The target is a ribosome-associated heat shock protein from Synergistales, implicated in recycling the 50S subunit.

Target sequence: MRLDKYLKLSCLVKRRSVAAEMIDAGAVRLNGRPVKPASDVSDGDIVSVAFPFRLVEARVISSDERALRRGEPAAEIVAERRLDPEKNPWDDQAESLQGGHK

Starting antibody Fv: VH: QVQLVESGGGVVRPGRSLRLSCAASGFTFSSYNMNWVRQAPGKGLEWVAYILYNGKKQYYRDSVKGRFTISRDDSKNTLYLQMNSLRTEDTAVYYCARRIATITTVTNTYKYGMVWGLGTTVTVSS VL: DIVMTQSPLSLSVTPGEPASISCRSSQSDDDLGGDSPLDWYLQKPGHSPQLLIFLASDRASGVPDRFSGSGSGTEYTLKISRVEAEDVGVYYCMQLQLFTRTFGQGTKLEIK

This is the structural model for those sequences.
């Protein structure tokens, strides 16, 4: 499934056009890597979404469109942390090798 | 110490151009989104533009779209605002600005603030 | 552009009395992952603006606890429990959007 479509159908992002703009702005990563709106999402992937004040990381439970339209679980939130809205959201990923920050 | 110093303001006639600069120091400039904010004499604050840390996107208020261009040179720690086709309503003090945020994992404590420059004055008059 | 509307635009307060300033957004911005990214600033006469409140309700560093913020969606309020002489200035709300930022018109606070 396309990443921008997955973000919308999983409700990680409210609108598909916003998902596409966030991906183009560099606010979304897939398995820690930069992505395009058309990047493919597979079950078990880690999707990271950087909102201005919050980074959300989710494991993909299902990337099957029919399953998601039936209301089957799309994602499991595996991490959330607060962000500085004016700072590169990815600067901190190298620091968090050993532990949680809950 | 975080510092932002604006320059390049002046008095110009309508239709002319100016280029504003903001020299940044005391932080890793390339890691931050940067903003231009203006304030007309006796008026309120008005956001003008911002540019992402990675330079991929620039956003503008509607009244300046097509006339103003925000840019950055990370090798010089400098933010720019190119202002073309200036109008009398563009008369203002122009500030570059950056939020300060510190988030600690020990106490889950947030500390937020702002750094503003002193501003540079742009006057557009006949 | 989103419009932020402040009310009142001016208020005169006796020292020690409470004050309340409201801010309304023309659009709710629910695209920010559930956060309410509304700032309050104070610009004292002759000074640059200073941040008072962020995320609608969180106080910035060094801001006295007599300042409090609340609200979400399109409606936000700044309250000062007891106004002091040093609180004189112009108060601005600012909504941080995903793609834009918008200030309110400002509220001038004076001591009666």
């Amino acid at each position: 499934m396309r990443l921008d479509k997955y973000l919308k159908l999983s409700c990680l992002v409210k609108r598909r056009s916003v998902a596409a703009e966030m991906i183009d702005a560099g606010a979304v990563r897939l398995n820690g890597r930069p992505v395009k709106p058309a990047s493919d999402v597979s079950d078990g992937d880690i999707v990271s979404v950087a909102f201005p004040f919050r980074l959300v990381e989710a494991r993909v439970i299902s990337s099957d469109e029919r399953a998601l339209r039936r209301g089957e679980p799309a994602a499991e939130i595996v991490a959330e942390r607060r962000l500085d809205p004016e700072k590169n959201p990815w600067d901190d990923q190298a620091e968090s090798l050993q532990g949680g920050h809950k | 110490q975080v510092q932002l110093v604006e320059s390049g303001g002046g008095v110009v006639r309508p239709g002319r151009s100016l280029r504003l600069s903001c020299a940044a120091s005391g932080f890793t400039f390339s890691s931050y989104n940067m903003n231009w904010v203006r304030q007309a004499p006796g008026k309120g604050l008005e956001w003008v533009a911002y540019i992402l840390y990675n330079g991929k996107k620039q956003y503008y208020r509607d009244s300046v779209k097509g006339r103003f261009t925000i840019s950055r040179d990370d090798s010089k720690n400098t933010l720019y605002l190119q202002m073309n086709s200036l109008r009398t309503e563009d008369t203002a003090v122009y500030y570059c600005a950056r939020r300060i945020a510190t988030i600690t994992t020990v106490t889950n404590t947030y500390k937020y603030g702002m750094v503003w420059g002193l501003g540079t004055t742009v006057t557009v008059s006949s | 552009d989103i419009v932020m509307t402040q009310s009142p635009l001016s208020l005169s307060v006796t020292p020690g009395e409470p004050a309340s300033i409201s801010c309304r957004s023309s659009q709710s911005d629910d695209d920010l992952g559930g956060d309410s990214p509304l700032d309050w600033y104070l610009q004292k006469p002759g000074h640059s603006p200073q941040l008072l409140i962020f995320l609608a309700s969180d106080r910035a560093s060094g801001v006295p606890d007599r300042f409090s913020g609340s609200g979400s969606g399109t409606e936000y309020t700044l309250k000062i429990s007891r106004v002091e002489a040093e609180d004189v200035g112009v108060y601005y709300c600012m909504q941080l959007q995903l793609f834009t930022r918008t200030f309110g018109q400002g509220t001038k606070l004076e001591i009666k």

The site on the target spans a helical patch around V18, E21, M22 and A25, a hydrophobic stretch from F51 to F53, and a loop from D84 to W90. Basic residues R15, R54 and R82 also take part.

HC and LC mark the antibody's heavy and light chains, each numbered sequentially. All structures and effects on binding here come from computation, not experiment. Each step tests a mutation on the best design so far, called the reference.

Q: What does LC L98F do in CDR-L3?

A: Predicted binding is unchanged, so leucine stays. Leucine rests against target M22 and P52, and phenylalanine also reaches F51. Contacts elsewhere are both gained and lost, and the larger hydrophobic group brings no net benefit.

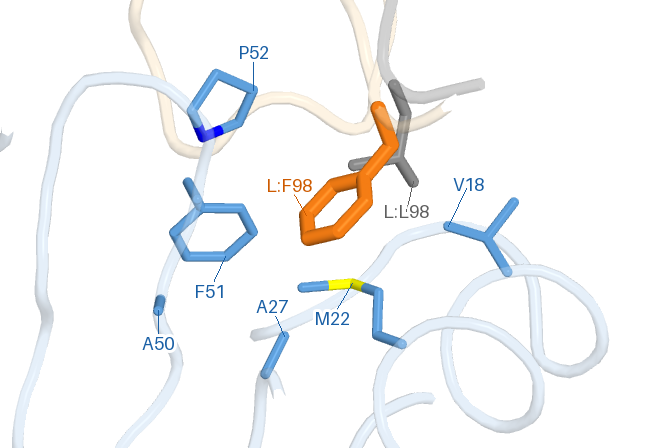
LC L98F, with the old side chain in gray, the new one in orange, and target residues including M22, F51 and P52 in blue. In every panel, a dashed line is a polar contact in that particular model; the text goes by what most predictions agree on, which may be fewer bonds.

Q: How does HC N33G fare in CDR-H1?

A: It ranks higher and becomes the reference. Asparagine presses against target E86 and hydrogen-bonds to the P85 backbone. Glycine gives up both contacts but keeps the backbone-to-backbone bond with E86, while the HC R99 backbone gains its own bond to E86. Removing the side chain may let this target loop settle more comfortably.

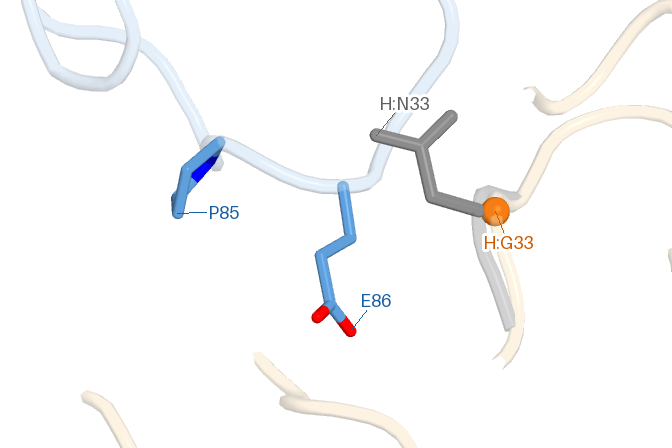
HC N33G beside target P85 and E86.

Q: What about LC P37A in CDR-L1?

A: It ranks about the same, and proline remains. Both residues touch target F53, suggesting that this contact does not need proline's rigid ring.

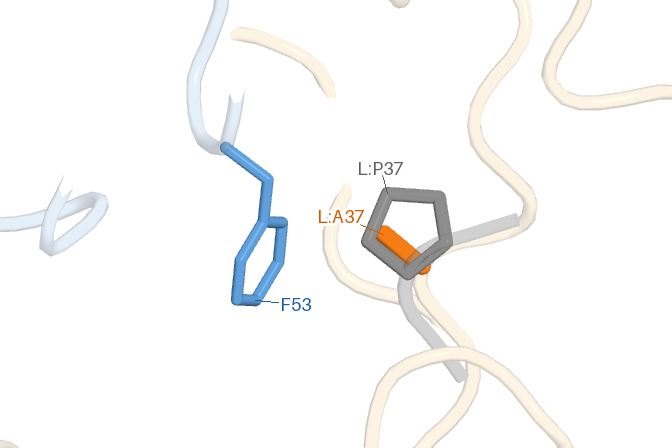
LC P37A beside target F53.

Q: What happens with HC Y53W in CDR-H2?

A: Predicted affinity holds steady, so tyrosine is kept. Either aromatic side chain lies against target N88 and P89, and the larger one finds no additional partner.

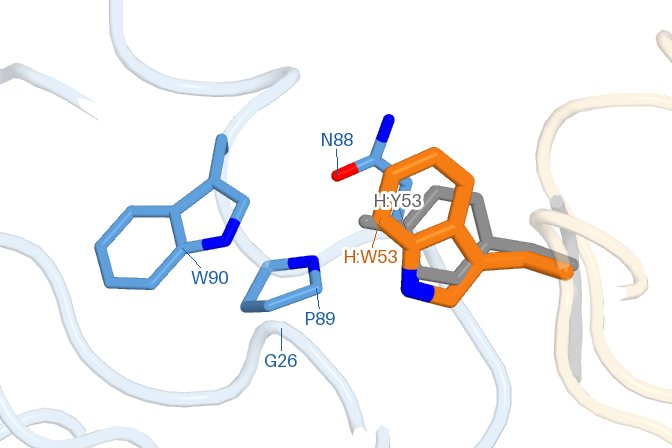
HC Y53W with target G26, N88, P89 and W90.

Q: What comes of adding a hydroxyl in CDR-L3 with LC F99Y?

A: Predicted binding is improved, and the mutation joins the reference. Both rings contact target E21 and A25, with no new hydrogen bond. A more polar ring may suit the neighboring glutamate, but the contacts do not explain the gain.

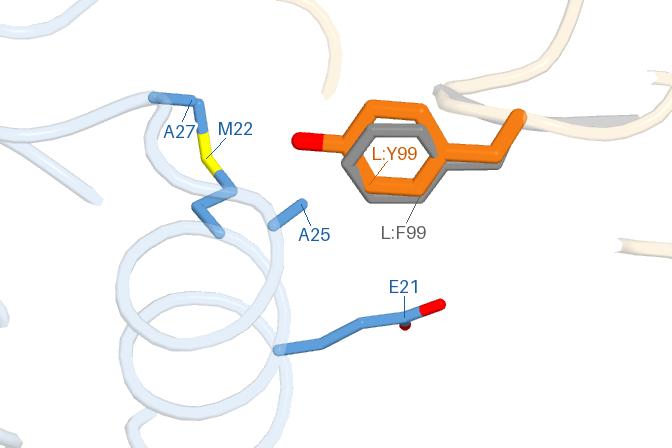
LC F99Y with target E21, M22, A25 and A27.

Q: How does HC Y32E in CDR-H1 compare?

A: This variant is predicted to bind more weakly and is set aside. Like tyrosine, glutamate touches target K87, but it forms no salt bridge. The cost may come from losing the broad ring, or from placing a negative charge near target D84 and E86.

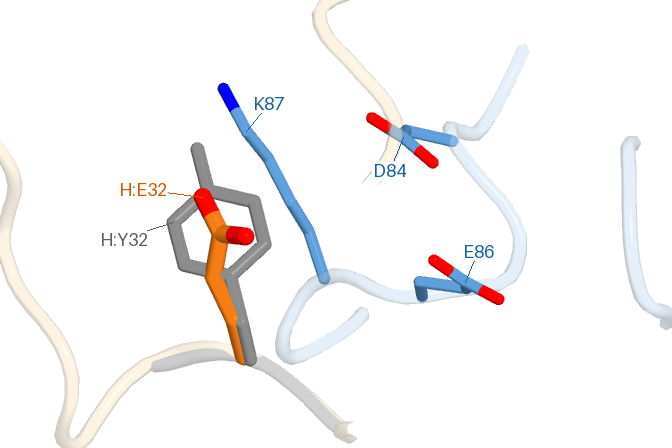
HC Y32E with target D84, E86 and K87.

Q: What is the effect of HC I103L in CDR-H3?

A: Predicted binding is unchanged, and isoleucine stays. It only grazes target R82, while leucine makes no lasting contact, so there seems to be little to lose here.

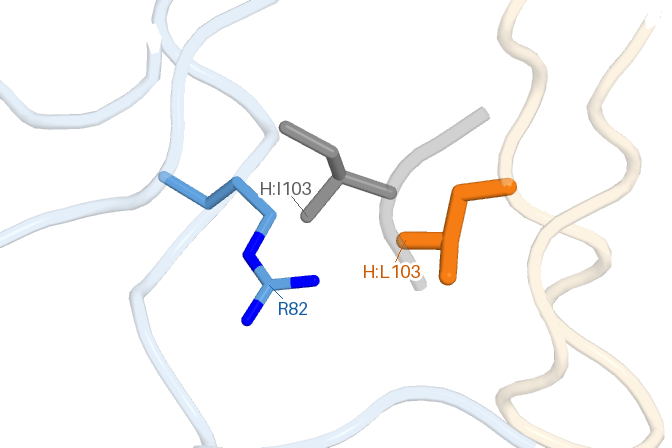
HC I103L near target R82.

Q: And HC Y112P, in the same loop?

A: It ranks level with the reference and is not adopted. Tyrosine leans on target F53 and hydrogen-bonds to the L83 backbone, and proline does neither. However, HC Y110 picks up target F53 and D84, and LC L96 also meets F53, which may offset the loss.

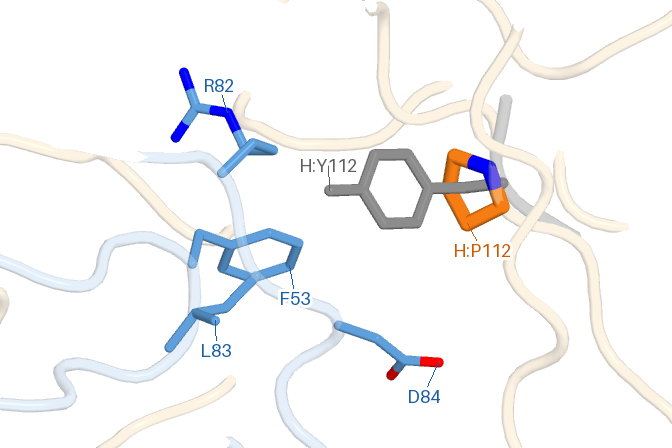
HC Y112P with target F53, R82, L83 and D84.

Q: What does HC G33K do in CDR-H1?

A: Predicted affinity is far lower, so glycine stays. Lysine restores the contacts that asparagine makes with target P85 and E86, and the bond from the HC R99 backbone to E86 disappears. Both side chains rank below glycine, which points to crowding. Even a charge complementary to E86 apparently cannot pay for the bulk.

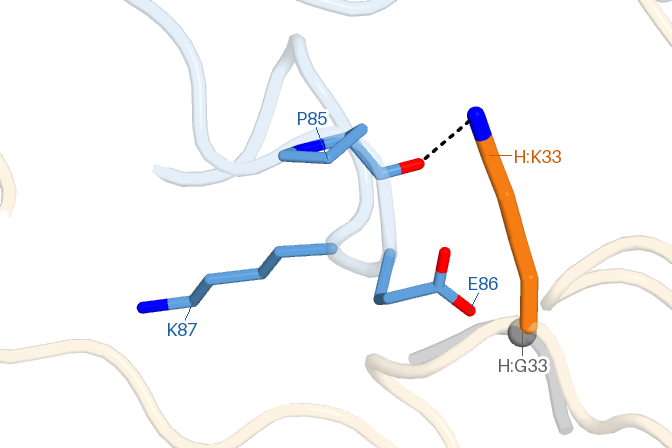
HC G33K with target P85, E86 and K87.

Q: What follows from lengthening an acid in CDR-L1 with LC D31E?

A: The ranking hardly moves, and aspartate is retained. Aspartate forms a salt bridge with target R15 and touches V18. Glutamate keeps V18 but trades the bridge for packing against K14 and R15 and hydrogen bonds to their backbones, seemingly an even exchange.

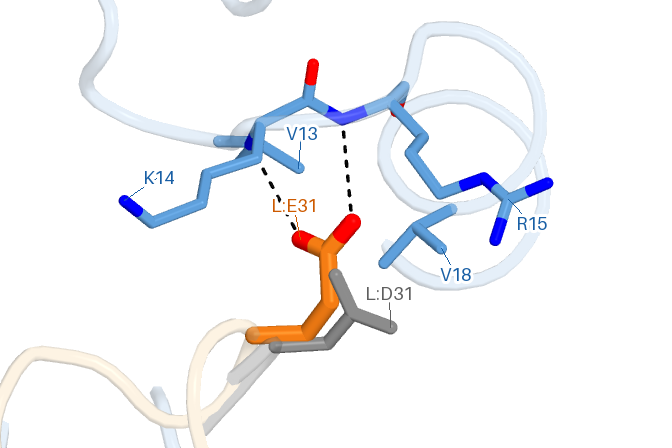
LC D31E with target K14, R15 and V18.

Q: How does LC G33Y fare, further along CDR-L1?

A: Predicted affinity is about the same, so glycine remains. Glycine only brushes target F51 and R54. Tyrosine fits against both, plus L12 and V56, and the residue hydrogen-bonds with L12 and R54. Meanwhile, LC D31 loses target R15 and V18, and LC L32 loses P52. These losses may cancel the gains, which include new polar contacts from CDR-H2.

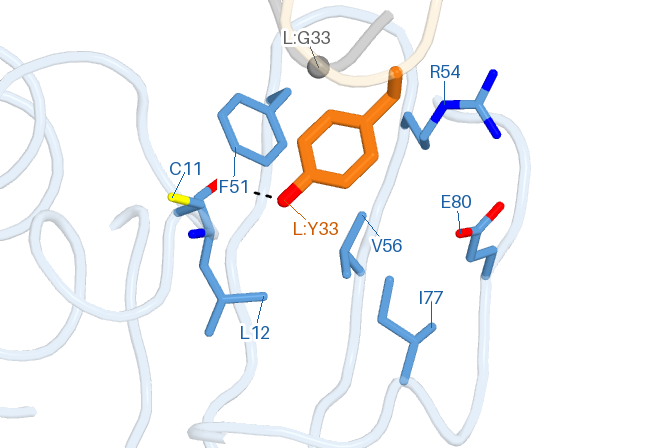
LC G33Y, with the old binder overlaid on the new pose, near target L12, F51, R54 and V56.

Q: What about HC Y110W in CDR-H3?

A: Predicted binding is unchanged, and tyrosine stays. Both rings sit against target R82, so the extra size adds no partner. Elsewhere, HC S31 loses its hydrogen bond to target D91 without evident cost.

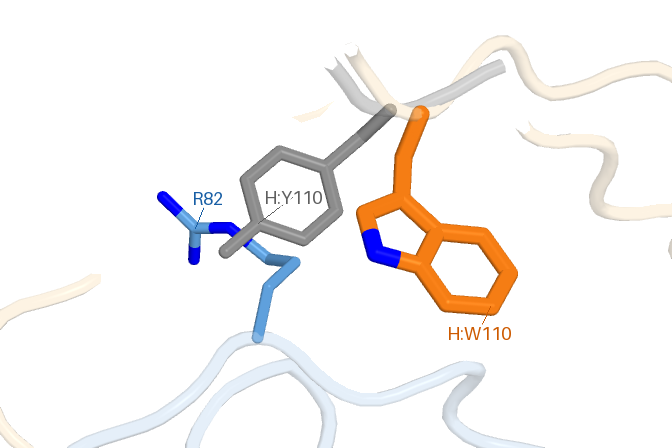
HC Y110W beside target R82.

Q: What happens when HC Y32F removes a hydroxyl in CDR-H1?

A: It ranks alongside the reference, which keeps tyrosine. Phenylalanine preserves the contact with target K87. Together with the glutamate result, this suggests that an uncharged ring suits the position and the hydroxyl is optional.

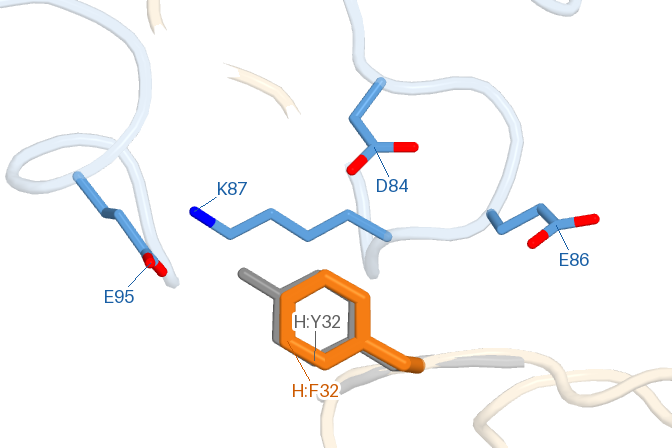
HC Y32F with target D84, E86, K87 and E95.

Q: How does HC Y53L in CDR-H2 compare?

A: Predicted binding is reduced, and the mutation is dropped. Leucine still touches target N88 but loses P89. Tyrosine and tryptophan reach both, so a flat aromatic face, often a good partner for proline, probably matters here.

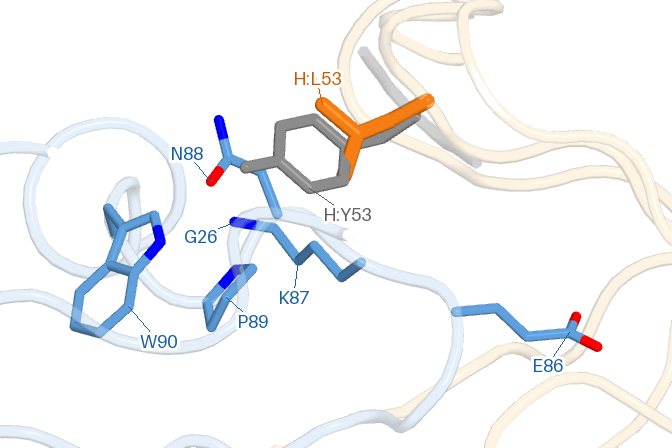
HC Y53L with target residues including N88, P89 and W90.

Q: What is the effect of HC N108G in CDR-H3?

A: The variant is predicted to bind more tightly and becomes the reference. Neither residue makes a persistent contact with the target, so contacts cannot account for the result. Glycine might allow a more favorable loop shape.

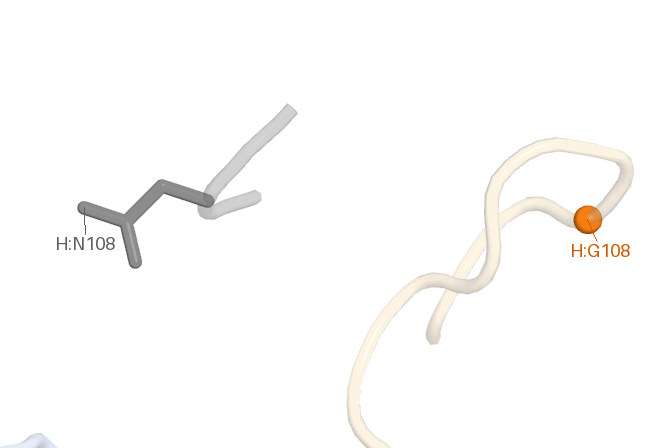
HC N108G, with the old binder overlaid on the new pose and no target residue close enough to draw.

The best design of the series is HC N33G + HC N108G + LC F99Y, which ranks far higher than the start.

Final sequence: VH: QVQLVESGGGVVRPGRSLRLSCAASGFTFSSYGMNWVRQAPGKGLEWVAYILYNGKKQYYRDSVKGRFTISRDDSKNTLYLQMNSLRTEDTAVYYCARRIATITTVTGTYKYGMVWGLGTTVTVSS VL: DIVMTQSPLSLSVTPGEPASISCRSSQSDDDLGGDSPLDWYLQKPGHSPQLLIFLASDRASGVPDRFSGSGSGTEYTLKISRVEAEDVGVYYCMQLQLYTRTFGQGTKLEIK

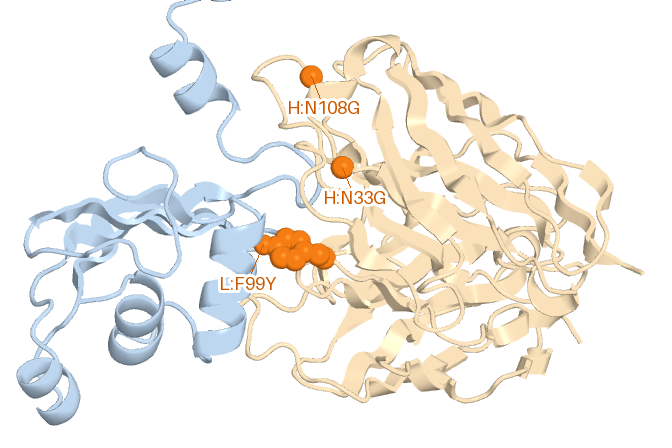
The final complex, with the target in pale blue, the binder in pale orange, and side chains that differ from the start as orange spheres.

So what does this target want from a binder? The predictions favor a close fit around target E86, which takes a salt bridge from LC R101 and hydrogen bonds from HC N35 and the backbones of HC G33 and HC R99. Glycine is the best residue tried at HC 33. Nearby, aromatic rings are favored at HC 32, against target K87, and at HC 53, against N88 and P89.

Across the rest of the modelled site, hydrophobic LC L32, P37, L55 and L98 cover target M22, P52 and F53, while acidic LC D31 and D35 pair with target R15, R54 and R82. The predictions also prefer tyrosine at LC 99 and glycine at HC 108, for less clear reasons.

They argue against bulk at HC 33, glutamate at HC 32 and leucine in place of the ring at HC 53. Larger side chains at LC 31, LC 33, LC 98, HC 53 and HC 110 are tolerated but bring no predicted gain, even when they touch more of the target.